Substitutions in a nanobody against an ArsR family regulator

The target, an ArsR family transcriptional regulator from Actinomycetota, possibly a single domain of it: MAQASWTFLSNYGHVLVYLAKNPDARIRDIASAVGITERSAQGIIAELENAGYVAVKRIGRRNSYRVNPAKKFRHPVEADQSIAPLLKIFS

The starting nanobody: EVQLVESGGGLVQAGGSLRLSCVASGIIPSSTWMAWYRQPPGNERDWVATIGEEDLFYADSVKGRFTVSRDNAKNTLYLQMNSLEPEDTATYYCWDVTRDIWGQGTLVTVSS

In silico complex, binder last:
């Protein structure tokens, strides 16, 4: 729901699941799909890459994204679980 | 039902090397995501490495020392561990991430 006051996933979660399905997406496409600015999308991707959740490869003129499904969630409520089930839900 | 069996663990001195194997009882498609985790004594399981069809990921603590690879013809995942340190002491687990299947683990002990 584009007009919901809240959603179950943060924008980090939105970017993550979007990249898993759209590995060749442009920053513009990611930003539009998530409903955030391009600057915010770039920042989120950089944080995901720095934490080891996403690898970025340059292929020609575009980035290609790979999500590491074996990494764990970060919040204590989510403790000791990998993100693989989250990615599977939206695949 | 695919089962995973790790082997190759043992006692090794610091600076030494070991190669772990993880043999599957059935076909592992090339598109399958596989990972190595380890559990130090008294601690939680920690991620070590992930291998996808064309992707490799390593934990910072093992980059440059450990190499994950696979031989799809033999349904086997490998972890080459070089320059071992006492902090690498753990039970090492193989994980088929795609199908959510874990092996039973193999113990690696690194003495100083």

The site spans target strand residues A55, K57 and R66, the loop from N68 to K72, and nearby D80 and S82. The nanobody meets the strands with CDR2, and the loop with all three CDRs and part of its framework. Numbering is sequential along each chain and follows no antibody scheme.

All structures and binding effects here come from computation rather than experiment. Each design is compared with the baseline, the best design so far.

1. What does F57S, in the binder's CDR2, do? Prediction: it underperforms badly in silico. The phenylalanine lies against target A55, R66 and N68, whereas the serine design cannot be placed reliably on the target. Losing a broad nonpolar surface is the likely cause, and F57 stays.

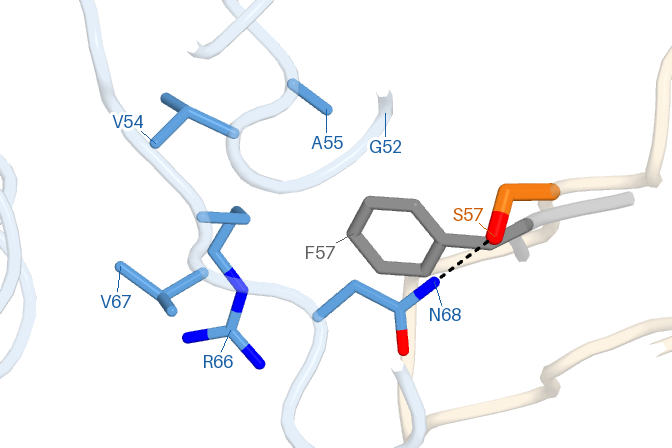
Binder F57S near target A55, R66 and N68, with the old side chain gray, the new one orange and target residues blue. Throughout, dashed lines are the polar contacts of just the one model drawn; a bond that most other predictions lack is treated as absent in the text.

2. How does W33Y, a smaller aromatic in CDR1, fare? Prediction: it comes out about level. Either ring rests on target P69. Binder W47 gains contact with target N68, while binder E54 and D55 lose their hydrogen bond and salt bridge to target K57. These shifts may offset each other, and the baseline stands.

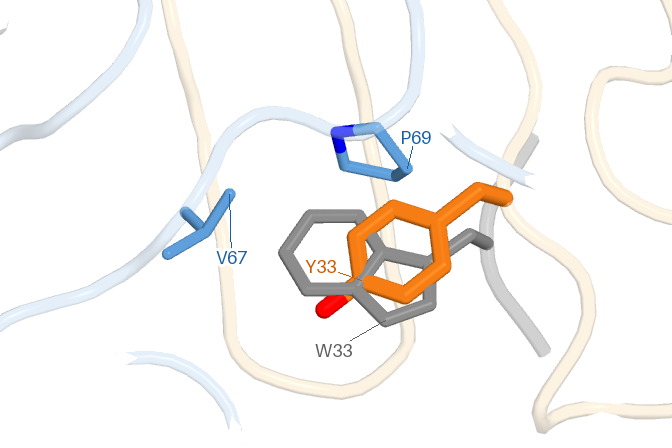
Binder W33Y beside target V67 and P69.

3. What if E54D shortens an acidic side chain in CDR2? Prediction: modelled binding is essentially unchanged. Both residues make a backbone hydrogen bond to target K57, an interaction that need not depend on side-chain length. The substitution is not adopted.

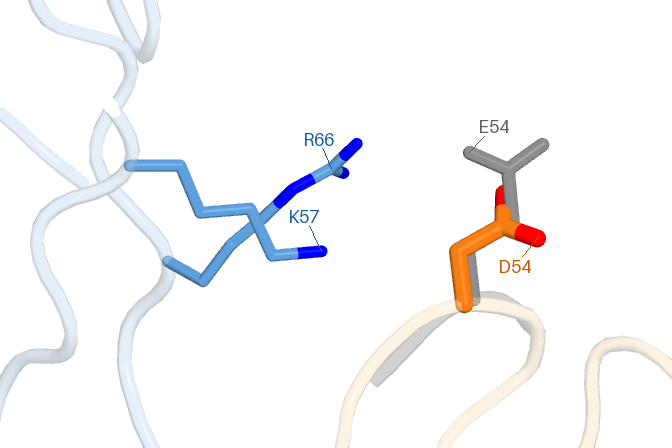
Binder E54D with target K57 and R66.

4. What follows from A35F, in CDR1? Prediction: it falls far behind. The alanine only grazes target A70, and with phenylalanine no dependable binding arrangement emerges. A spot that holds a methyl group probably lacks room for a ring, so A35 remains.

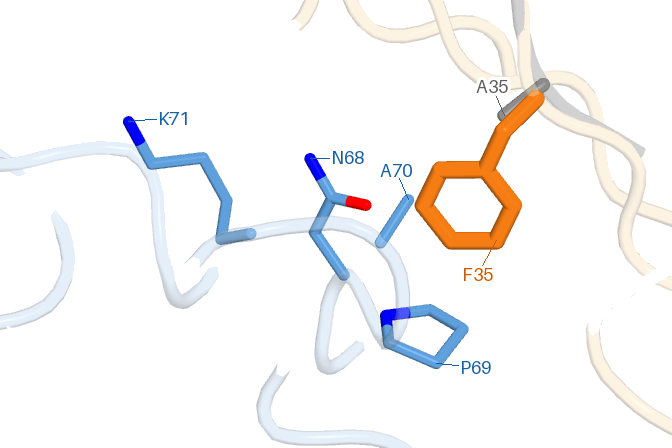
Binder A35F, overlaid on the baseline pose, near target N68, P69, A70 and K71.

5. How does S31D, adding a negative charge to CDR1, compare? Prediction: it outperforms the baseline in silico. Neither serine nor aspartate touches the target consistently, so the contacts do not explain the gain. S31D is carried forward into the new baseline.

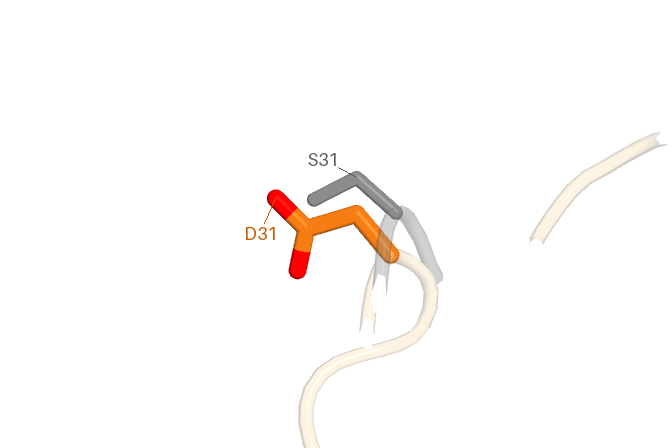
Binder S31D, with no target residue close enough to draw.

6. What happens when W33V puts a branched aliphatic residue in CDR1? Prediction: it is expected to impair binding. Valine still reaches target P69, but binder V97 loses its contact with that proline. Since tyrosine is tolerated here, a flat aromatic face may be what settles this patch. W33 is retained.

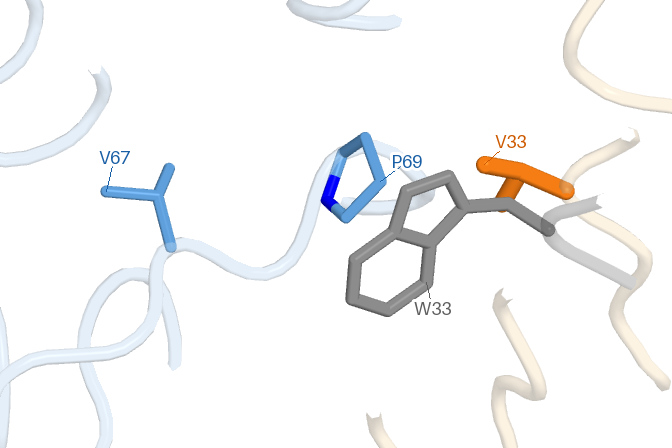
Binder W33V beside target V67 and P69.

7. Does V97I, one carbon more in CDR3, change anything? Prediction: it roughly ties with the baseline. Isoleucine covers target P69 and A70 just as valine does, and the extra carbon finds no new partner. The baseline keeps valine.

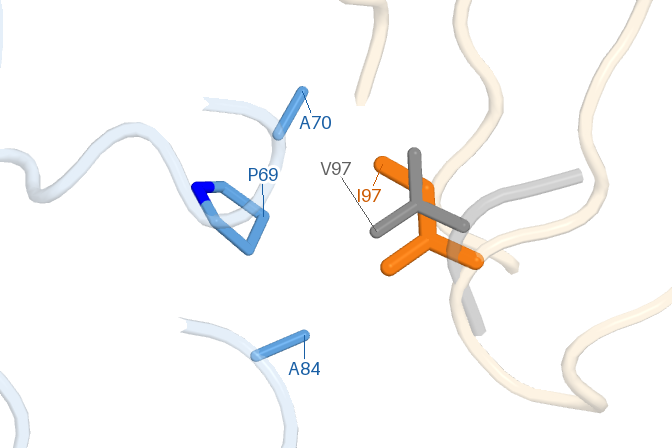
Binder V97I with target P69, A70 and A84.

8. What of F57M, which trades the CDR2 ring for a flexible nonpolar chain? Prediction: it comes out behind. In this baseline, binder F57 touches target A55, R66, V67 and N68, and methionine keeps all but A55. It seems to replace the ring's packing only in part, so F57 stays.

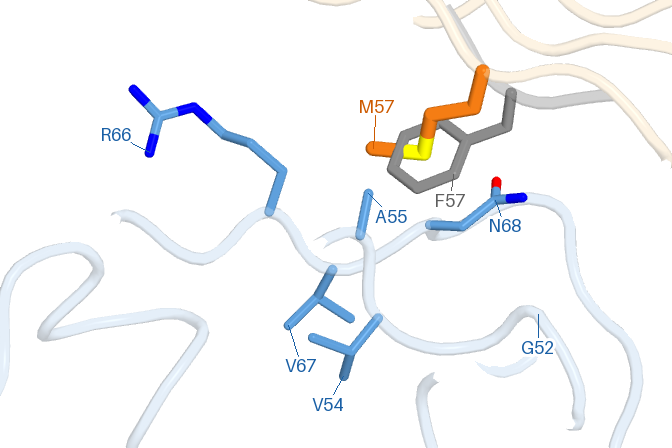
Binder F57M among target A55, R66, V67 and N68.

9. What if G52V gives a glycine in the binder's CDR2 a side chain? Prediction: it underperforms in silico. The glycine has no lasting contact, while valine meets target P69 and binder W33 gains target A84, L87 and K88. The added contacts do not explain the setback, although valine might strain a loop shape that glycine allows. G52V is dropped.

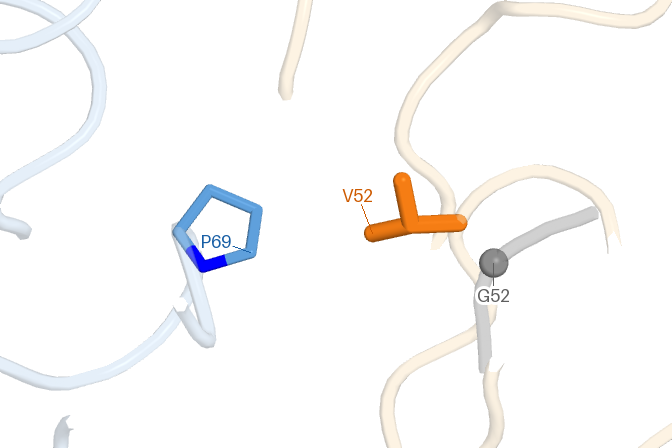
Binder G52V next to target P69.

10. How does D55Y, an aromatic in place of a CDR2 acid, turn out? Prediction: it is about even with the baseline. The aspartate forms salt bridges with target K57 and R66, whereas tyrosine lies against both and against target A55. Binder W47 gains target A70, and binder F57 exchanges target R66 for target V54. New packing may compensate for the lost charge pairs, and the baseline is unchanged.

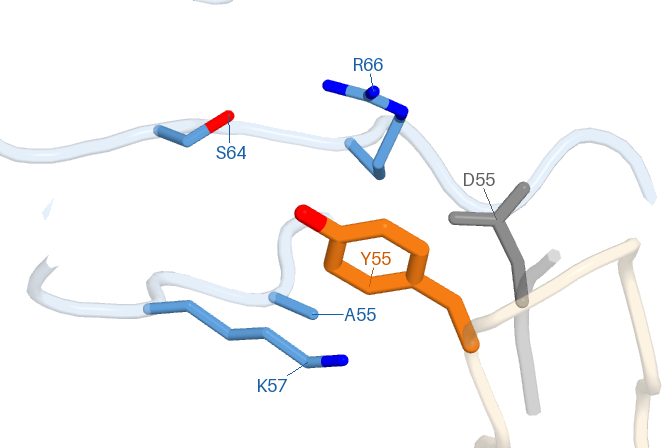
Binder D55Y with target A55, K57, S64 and R66.

11. What does F57Y, a single added hydroxyl in CDR2, do? Prediction: it is expected to impair binding severely. Tyrosine keeps target A55, R66 and N68 and loses only V67, which seems too little to account for the drop. The hydroxyl may be crowded, or buried without a hydrogen-bond partner. Phenylalanine is kept.

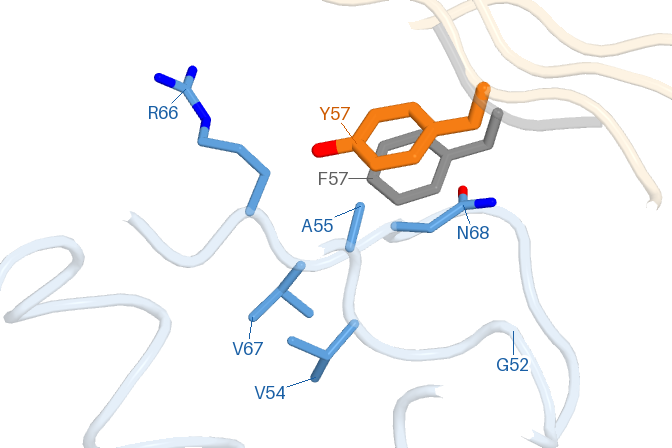
Binder F57Y among target A55, R66, V67 and N68.

12. And D55S, a small neutral residue in CDR2? Prediction: it makes no clear difference. Serine still touches target R66 but forms neither salt bridge. Binder E54 now pairs with R66, perhaps making up the loss, and binder F57 gains target V54. The baseline holds.

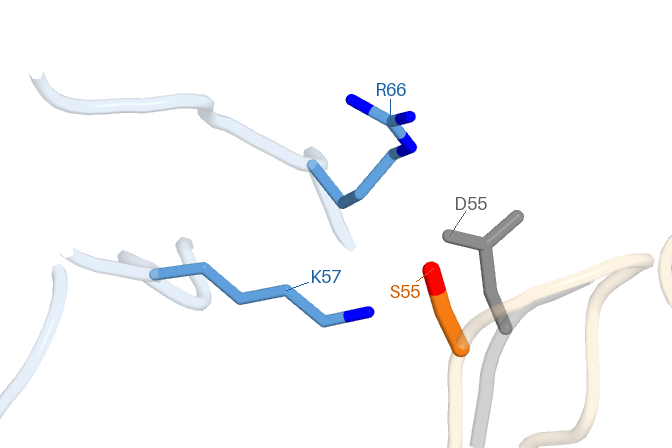
Binder D55S with target K57 and R66.

13. What comes of T50H, also in CDR2? Prediction: it trails the baseline by a wide margin. The threonine hydrogen-bonds to target N68 and nestles against N68 and A70, while the histidine design yields no trustworthy complex. Histidine can hydrogen-bond too, but its ring is probably too bulky this close to the target loop. T50 remains.

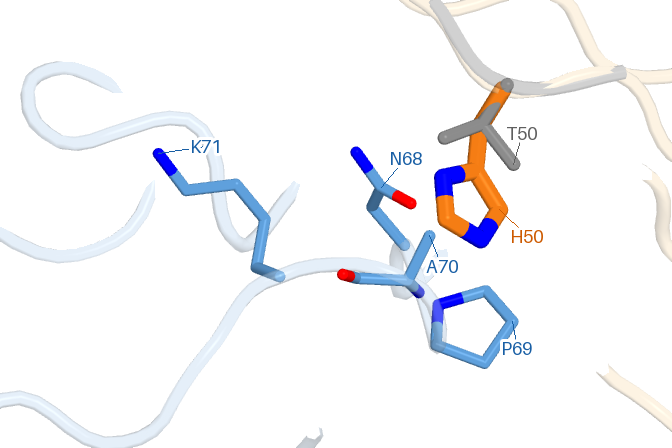
Binder T50H, overlaid on the baseline pose, near target N68, P69, A70 and K71.

14. Where does D55V, a compact nonpolar residue in CDR2, land? Prediction: it comes out ahead. Valine gives up both salt bridges and keeps contact with target R66. Binder W47 gains target A70, and binder F57 shifts from target R66 to target V54. The same shifts accompany D55Y without benefit, so they cannot be the whole explanation. Valine's small branched shape may suit the spot better than tyrosine or serine. The baseline becomes S31D/D55V.

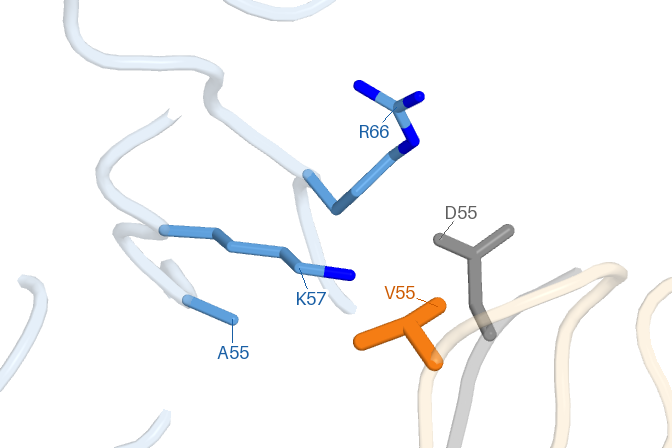
Binder D55V with target A55, K57 and R66.

15. How does F57M behave on this baseline? Prediction: it again underperforms in silico. Phenylalanine now contacts target V54, A55 and N68. Methionine misses V54, and binder W47 loses target A70. A rigid ring apparently fills this surface better in both backgrounds, and F57 is retained.

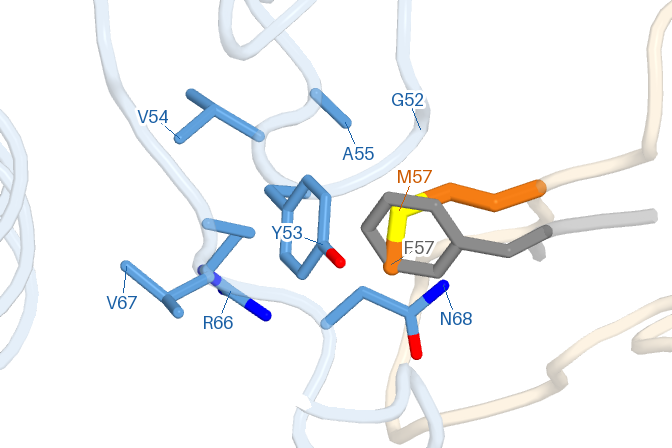
Binder F57M among target V54, A55, R66 and N68.

16. What does E54D do with valine beside it in CDR2? Prediction: it is expected to improve binding. In this baseline, binder E54 has no persistent contact. Aspartate restores the backbone hydrogen bond to target K57, rests against that lysine and forms a salt bridge with target R66, which binder F57 also regains. The same substitution is neutral in design 3, so its value plausibly depends on D55V having removed a competing acid. E54D is carried forward.

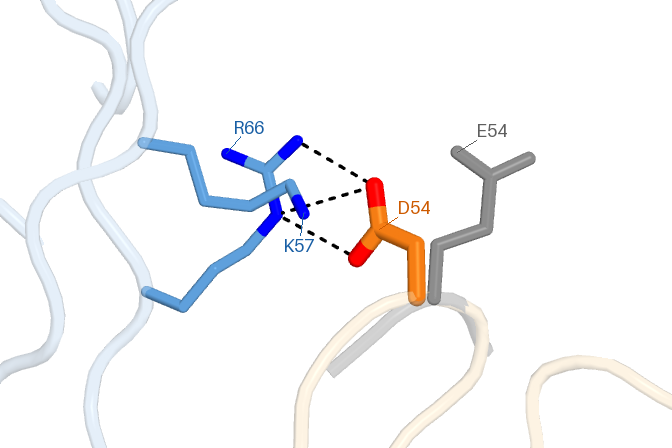
Binder E54D beside target K57 and R66.

The best design overall is S31D/E54D/D55V. It comes out far ahead of the start in the prediction, and its interface is modelled with confidence.

Its sequence: EVQLVESGGGLVQAGGSLRLSCVASGIIPSDTWMAWYRQPPGNERDWVATIGEDVLFYADSVKGRFTVSRDNAKNTLYLQMNSLEPEDTATYYCWDVTRDIWGQGTLVTVSS

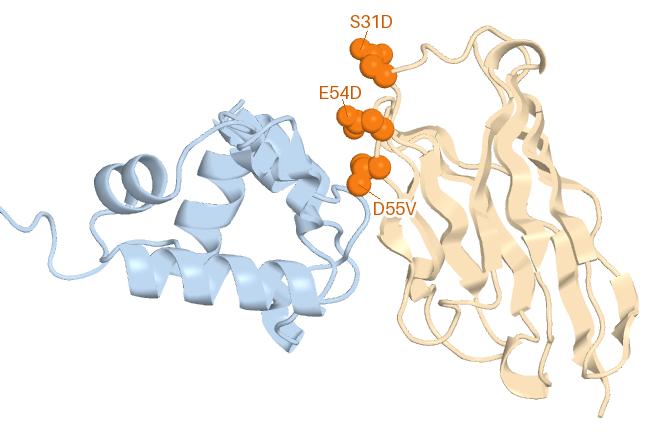
The whole final complex, with the target pale blue, the binder pale orange and the side chains of S31D/E54D/D55V as orange spheres.

What, then, does this target want from a binder? Against its strands, the predictions favor phenylalanine at binder position 57, with a compact nonpolar valine at 55 and a short acid at 54 to engage target K57 and R66. Against its loop, they favor threonine at binder position 50 for target N68, an aromatic at 33 for target P69, small alanine at 35, and valine or isoleucine at 97. Aspartate at 31 is also favored, for reasons the contacts leave open. Binder Y37, R45, W47 and W95 contact the target's A70 to K72 stretch as well, but no design tests them.

The predictions argue against bulky rings at binder positions 35 and 50, valine at 33 or 52, and serine, methionine or even tyrosine at 57. They appear to reward a close fit more than added contacts or any particular salt bridge.